Student: The target is the Co2+/Mg2+ efflux protein ApaG from Lewinellaceae.

Its sequence is: MVSLTTQDIRVSAESMYQRQYSVPAKRQYVYAYRIRIGNEGNVPVQLLSRTWEVIDGTGARRLVEGEGVVGRQPVIMPGQFHEYTSWVQFETPIGAMKGNYVMQRTGQFKEGEFFEVKVPKFVHVAPELLN

The starting minibinder is: MREDFEYTARYPDGVARYALGYEPTPDGVRVHFNVRVVRNGRVAVANFAVEPPEPTEETRASSREVIEALAEHLRERLSR

Modelled complex:
């Protein structure tokens, strides 16, 4: 699991190869990934949107953008975290993702500033490639 | 085969070396990933190849990001 902190928001990521949903003979490699977003600051923050760079083993790159994560725009209170799992498919047994979230500090009674939080670059790799 | 990218990162507790090689084939190119990480006397390796469609300058740069992420992943596995 890799981790990176931006302005008191800690983002951790890990990849889990999904052998049961992967079909290597058809170049279908599926990974679940778990993201944990911890608020180490002292004011509430709300996750508004995400941007992903998805890079497969051939070097092909695509951009994925959208509101929220898994249908939610969670508010994360100080000292708490939000955790979600999603999935990605590659045509190669290895790939990587990196990205960012747009957050807003939402203070107890006021909407606050917008800021970007980085997601650390992490690898998706089929275990068969590792010795 | 021709190495197109090679990098060695040195740390107080170890070293990571990783390389991309591009090998012409009748139907395209085979891209070789070679990674060796040593940390606190422990070793992790990954050596494999993928066969993309024709590589471009953009995909070569992106492949470097992938192998970098793999090297860091292996290094973290050795951090215990």
């Amino acid at each position: 699991m890799v981790s990176l902190t931006t302005q008191d928001i800690r983002v951790s990521a890990e990849s889990m190869y999904q052998r049961q949903y992967s079909v290597p003979a058809k170049r279908q490699y599926v990974y679940a990934y778990r993201i944990r977003i911890g608020n180490e600051g002292n004011v509430p923050v709300q996750l508004l949107s995400r941007t992903w760079e998805v890079i497969d083993g051939t070097g092909a790159r695509r951009l994925v953008e959208g509101e929220g994560v898994v249908g939610r725009q969670p508010v994360i209170m100080p000292g708490q975290f939000h955790e979600y799992t999603s999935w990605v498919q590659f045509e190669t047994p290895i790939g990587a993702m990196k990205g960012n979230y747009v957050m807003q500090r939402t203070g107890q009674f006021k909407e606050g500033e917008f800021f970007e939080v980085k997601v650390p670059k992490f690898v998706h790799v089929a275990p068969e490639l590792l010795n | 085969m021709r190495e197109d990218f090679e990098y060695t990162a040195r740390y107080p507790d170890g070293v990571a070396r990783y390389a991309l090689g591009y090998e012409p084939t009748p139907d395209g190119v085979r891209v070789h990933f070679n990674v060796r990480v040593v940390r606190n006397g422990r070793v992790a390796v990954a050596n494999f190849a993928v066969e993309p469609p024709e590589p471009t300058e953009e995909t070569r740069a992106s492949s470097r990001e992938v192998i970098e992420a793999l090297a860091e992943h292996l290094r973290e596995r050795l951090s215990r």

Tutor: Every structure and binding outcome here is computed rather than measured.

Student: The binder's A46, on strand 4, only grazes the target's L129 and L130. What's the binding verdict on A46W?

Tutor: Unfavorable: predicted binding is weaker, so the starting design remains our baseline, the best so far. The variant has no reliable placement on the target. Tryptophan may be too bulky for this space.

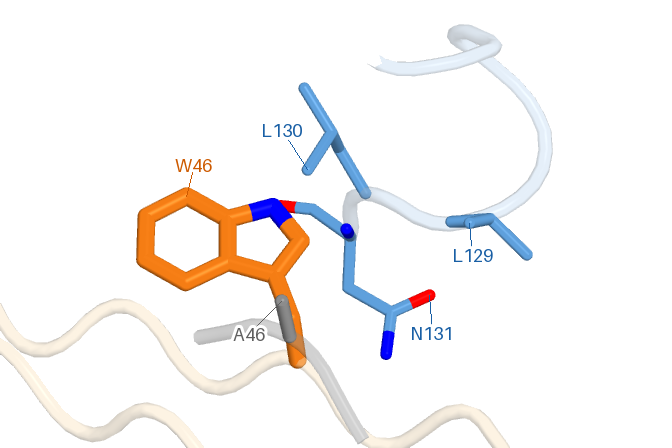
A46W laid onto the baseline's pose, with the old side chain gray, the new one orange and the target's L129, L130 and N131 blue. These views use one predicted model apiece and draw its polar contacts as dashes; the discussion ignores those that don't recur across predictions.

Student: The binder's A69, on helix 1, rests against the target's K121, F122 and V123. Does A69D make it a better binder?

Tutor: No, it is predicted to be a worse one, and its bound position is uncertain. Despite the nearby lysine, aspartate probably pays a price for shedding water against a largely nonpolar patch.

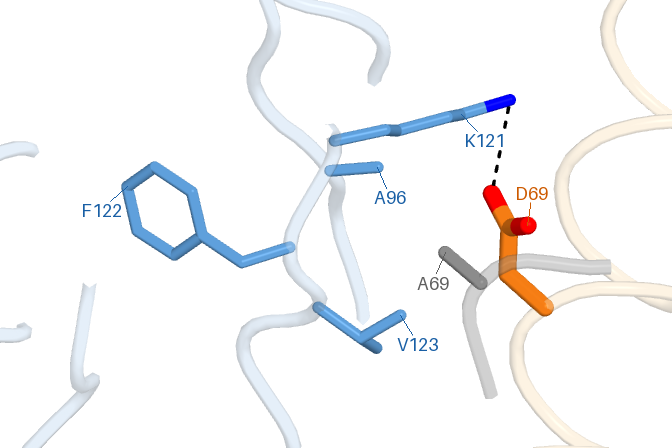
A69D with the target's A96, K121, F122 and V123.

Student: On the same helix, S62 touches the target's G59 and hydrogen-bonds to its backbone and to R61. True or false: relative to the baseline, S62I would favor binding.

Tutor: False; it is expected to weaken binding. No dependable pose emerges, but isoleucine has no hydroxyl or other polar group, so losing side-chain hydrogen bonding is a likely cause.

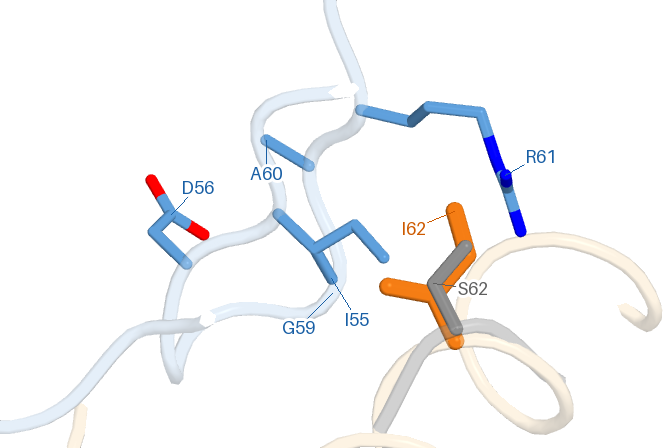
S62I with the target's I55, D56, G59, A60 and R61.

Student: The binder's L70, also on helix 1, leans on the target's I94. Could you say whether L70D is favorable for binding?

Tutor: No, unfavorable: predicted binding is far weaker, with no trustworthy arrangement of the complex. Aspartate is shorter than leucine and charged, so it probably gives up hydrophobic contact while burying a charge.

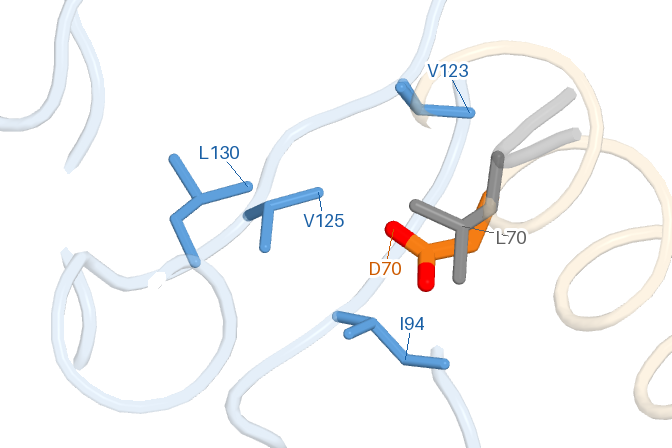
L70D with the target's I94, V123, V125 and L130.

Student: E58, on the binder's helix 1, makes no consistent contact with the target. What's the verdict on E58Q?

Tutor: Indifferent: no real change in predicted binding, so the baseline stays. Glutamine finds no lasting contact either, which suggests that the charge here matters little.

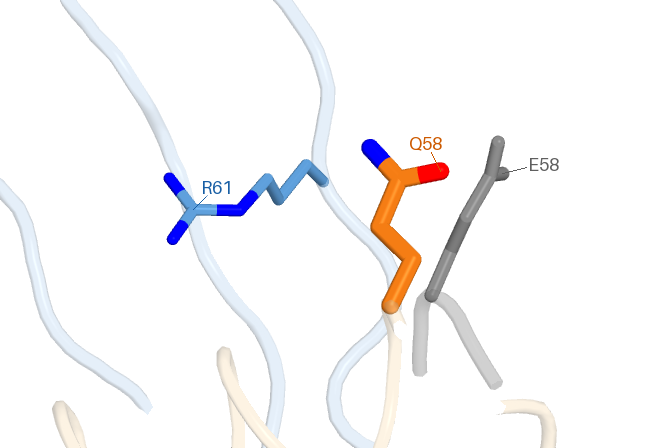
E58Q with the target's R61.

Student: The binder's V66 sits on the helix against the target's I55, I94 and G95. Does V66Y make a better binder?

Tutor: No, a worse one in the predictions. Where it would sit is unclear, but a hollow that suits a compact valine may have no room for tyrosine's ring and hydroxyl.

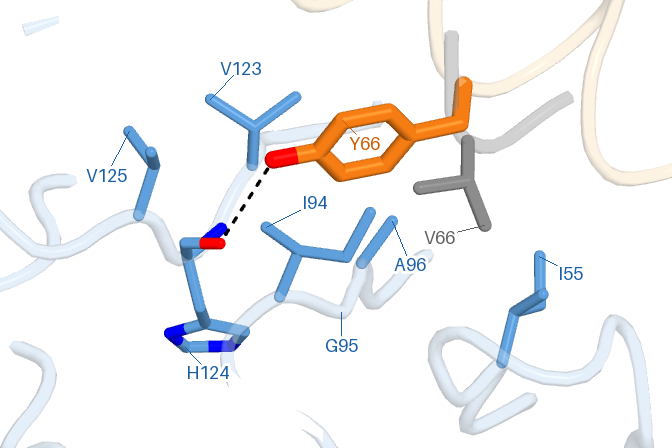
V66Y with the target's I55, I94, G95, A96, V123, H124 and V125.

Student: Back to the binder's L70, which contacts the target's I94. True or false: L70P would favor binding.

Tutor: False; computed binding is much weaker, and the design cannot be placed with confidence. Proline lacks the backbone NH that a helix uses for hydrogen bonding, so it may distort the helix as well as sacrifice leucine's reach.

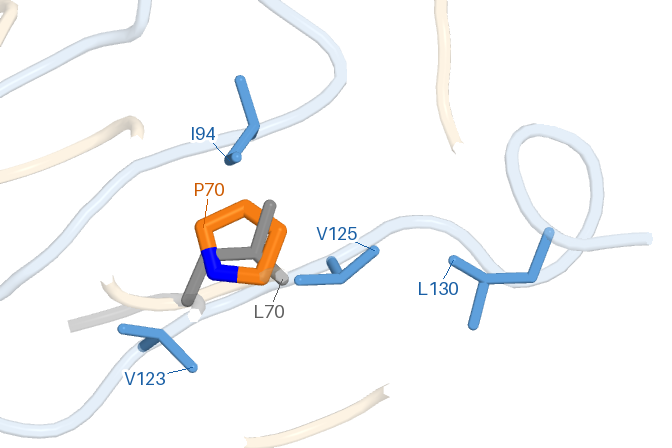
L70P with the target's I94, V123, V125 and L130.

Student: The binder's S62 hydrogen-bonds to the target's G59 and R61. Could you say whether S62W is a favorable mutation?

Tutor: No, it is predicted to be unfavorable, and its contacts are uncertain. As with isoleucine, a bulky, mostly nonpolar side chain seems a poor substitute for a small hydrogen-bond donor.

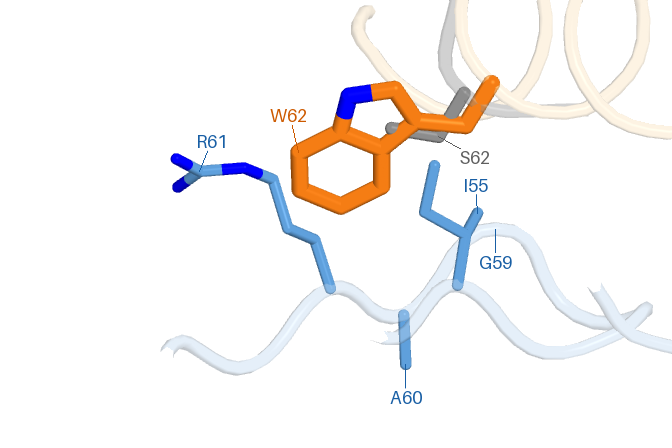
S62W with the target's I55, G59, A60 and R61.

Student: What's the verdict on A46S, where the binder's alanine just brushes the target's L129 and L130?

Tutor: Unfavorable: far weaker predicted binding, without a reliable pose. A hydroxyl may be unwelcome beside those leucines, though such light contacts don't explain so large a loss.

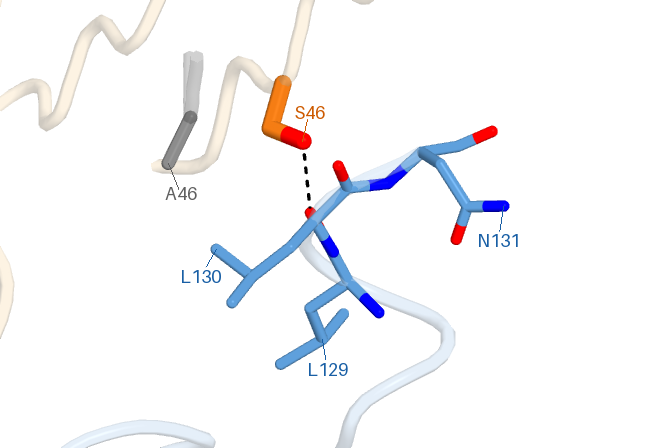
A46S with the target's L129, L130 and N131.

Student: Take that same alanine, at the fringe of the target's L129 and L130. Does A46F make a better binder?

Tutor: No, predicted binding is about the same, so alanine stays. Phenylalanine nestles against the target's V125, L129 and L130, but the binder's V45 loses its packing against the target's N131. Gain and loss may cancel. The site appears to accept a nonpolar ring, provided it is smaller than tryptophan's.

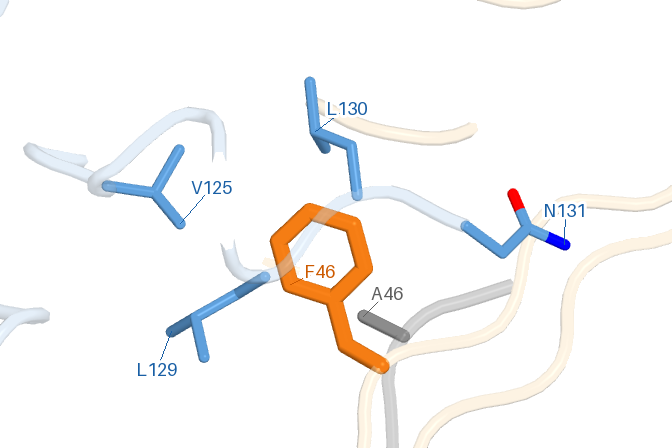
A46F with the target's V125, L129, L130 and N131.

Student: The binder's H73, on helix 1, lies against the target's V123. True or false: H73I would favor binding.

Tutor: False; modelled binding is far weaker, and no convincing complex emerges. The old contact doesn't explain this, since isoleucine ordinarily suits a valine neighbor. Histidine's flat shape or its polarity may matter.

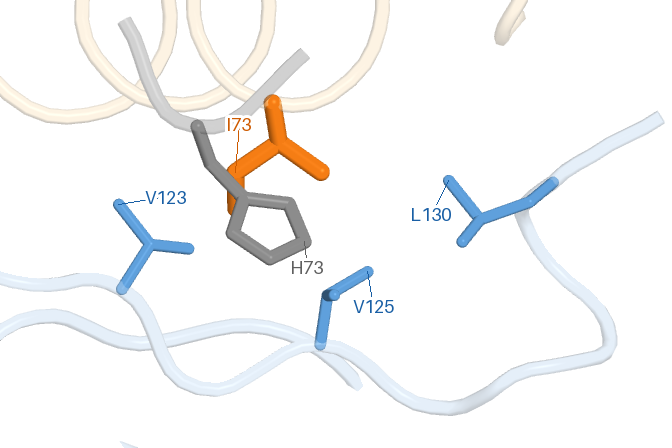
H73I with the target's V123, V125 and L130.

Student: The binder's A69 meets the target's K121, F122 and V123. Could you say whether A69W is favorable?

Tutor: Neutral in the predictions, so it isn't kept. Tryptophan lies against the target's I55, A96, K98 and K121. The binder's V50 gains contact with the target's T92, and its E72 forms a salt bridge to K121. However, the binder's E65 loses its contact with I55, along with its salt bridge and backbone hydrogen bond to K121. It looks like an even trade.

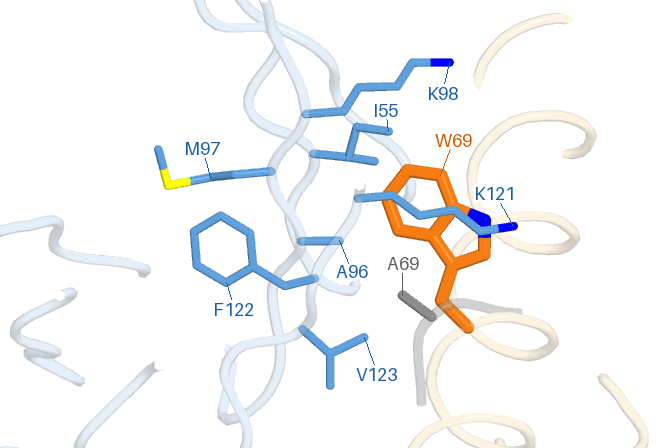
A69W with the target's I55, A96, M97, K98, K121, F122 and V123.

Student: What's the verdict on S62N, replacing the binder's serine that hydrogen-bonds to the target's G59 and R61?

Tutor: Favorable: predicted binding is far stronger, and this design becomes the baseline. Asparagine keeps the hydrogen bond to the G59 backbone and, while losing the one to R61, fits against the target's I55, G59 and R61. Its amide probably offers more contact than serine while supplying a well-placed donor, which isoleucine and tryptophan seem unable to do.

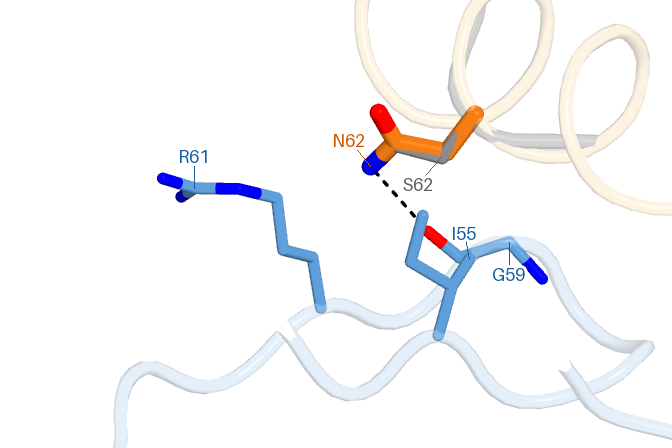
S62N with the target's I55, G59 and R61.

Student: The binder's F33, on strand 3, hardly reaches the target's G57. Does adding F33Y make a better binder?

Tutor: Yes, it is predicted to, and it joins S62N in the baseline. Tyrosine settles against G57 and hydrogen-bonds to its backbone. Glycine leaves the backbone accessible, so the added hydroxyl likely turns a glancing contact into a specific one.

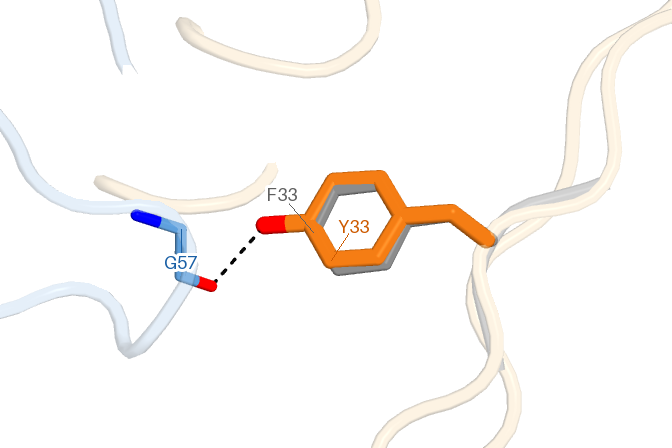
F33Y with the target's G57.

Student: The binder's P52, on strand 4, touches the target's T58. True or false: relative to the baseline, P52A would favor binding.

Tutor: True, by prediction, so it is carried forward too. Alanine still touches T58, while the binder's V50 gains contact with the target's P93 and its E51 gains a backbone hydrogen bond to the target's R27. Removing proline's constraint may let the strand settle closer.

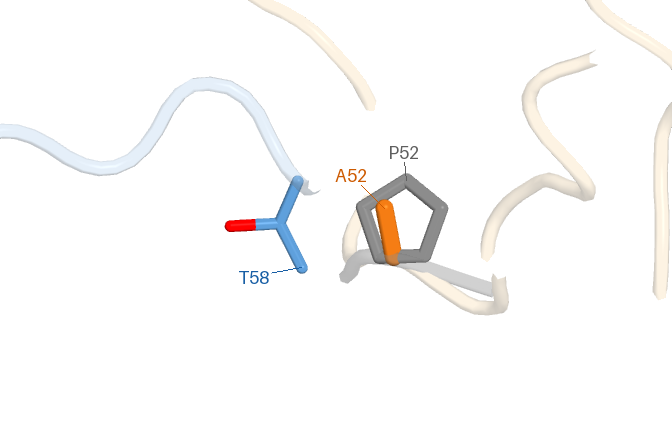
P52A with the target's T58.

Student: The binder's R77, on helix 1, rests on the target's L130. Could you say whether R77M is favorable?

Tutor: Neutral: computed binding is about the same, and arginine stays. Methionine also rests on L130, suggesting that this contact relies on the nonpolar stretch of the side chain more than on charge.

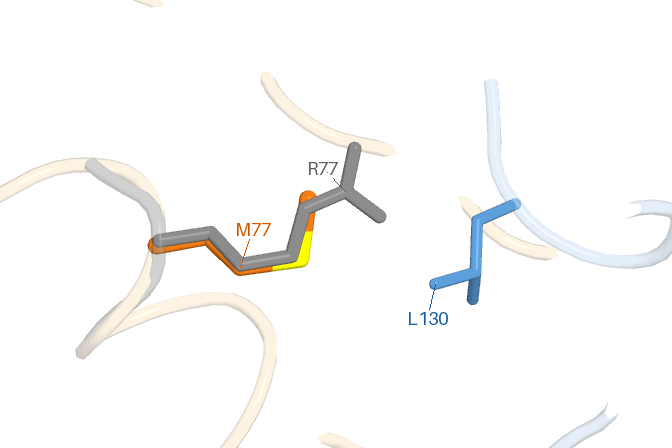
R77M with the target's L130.

Student: The baseline still has L70 against the target's I94. What's the verdict on L70V?

Tutor: Unfavorable: weaker predicted binding, so leucine stays. Valine still reaches I94, but the binder's V50 loses contact with the target's P93. Shorter and less suited to a helix, valine may shift how the binder sits.

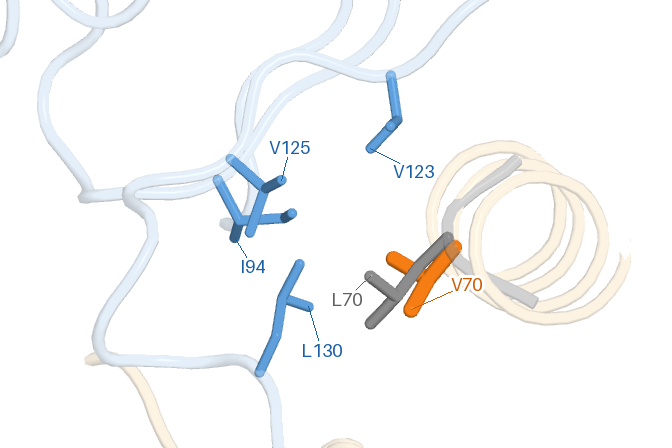
L70V with the target's I94, V123, V125 and L130.

Student: Which design is best overall?

Tutor: The one combining S62N, F33Y and P52A. It is predicted to bind far better than the start, and its interface is modelled with confidence.

Its sequence is: MREDFEYTARYPDGVARYALGYEPTPDGVRVHYNVRVVRNGRVAVANFAVEAPEPTEETRANSREVIEALAEHLRERLSR

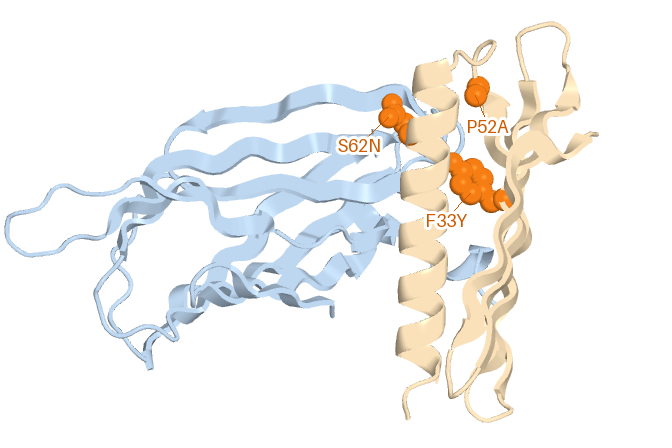
The whole final complex, with the target pale blue, the binder pale orange and the side chains that differ from the start as orange spheres.

Student: What does this target want from a binder?

Tutor: The predictions favor a closely fitted nonpolar center. The binder's F48, V66 and L70 gather around the target's I94, its A69 and H73 cover the target's V123, and its L74 and R77 meet the target's L130. Among the residues tried, valine is preferred at 66, leucine at 70 and histidine at 73.

Around that center, they favor hydrogen bonds to the backbone of the target's loop at G57 and G59, supplied by the binder's Y33, N62 and S63. On strand 4, alanine is preferred to proline at 52, and V45 pairs backbone to backbone with the target's N131. Acidic side chains at binder positions 65 and 68 form salt bridges with the target's K121, though no mutation tests them directly.

The predictions argue against aspartate at binder positions 69 and 70, proline or valine at 70, isoleucine or tryptophan at 62, tyrosine at 66, isoleucine at 73, and serine or tryptophan at 46. Phenylalanine at 46 and tryptophan at 69 are tolerated, but their new contacts come with losses elsewhere and no predicted gain in binding.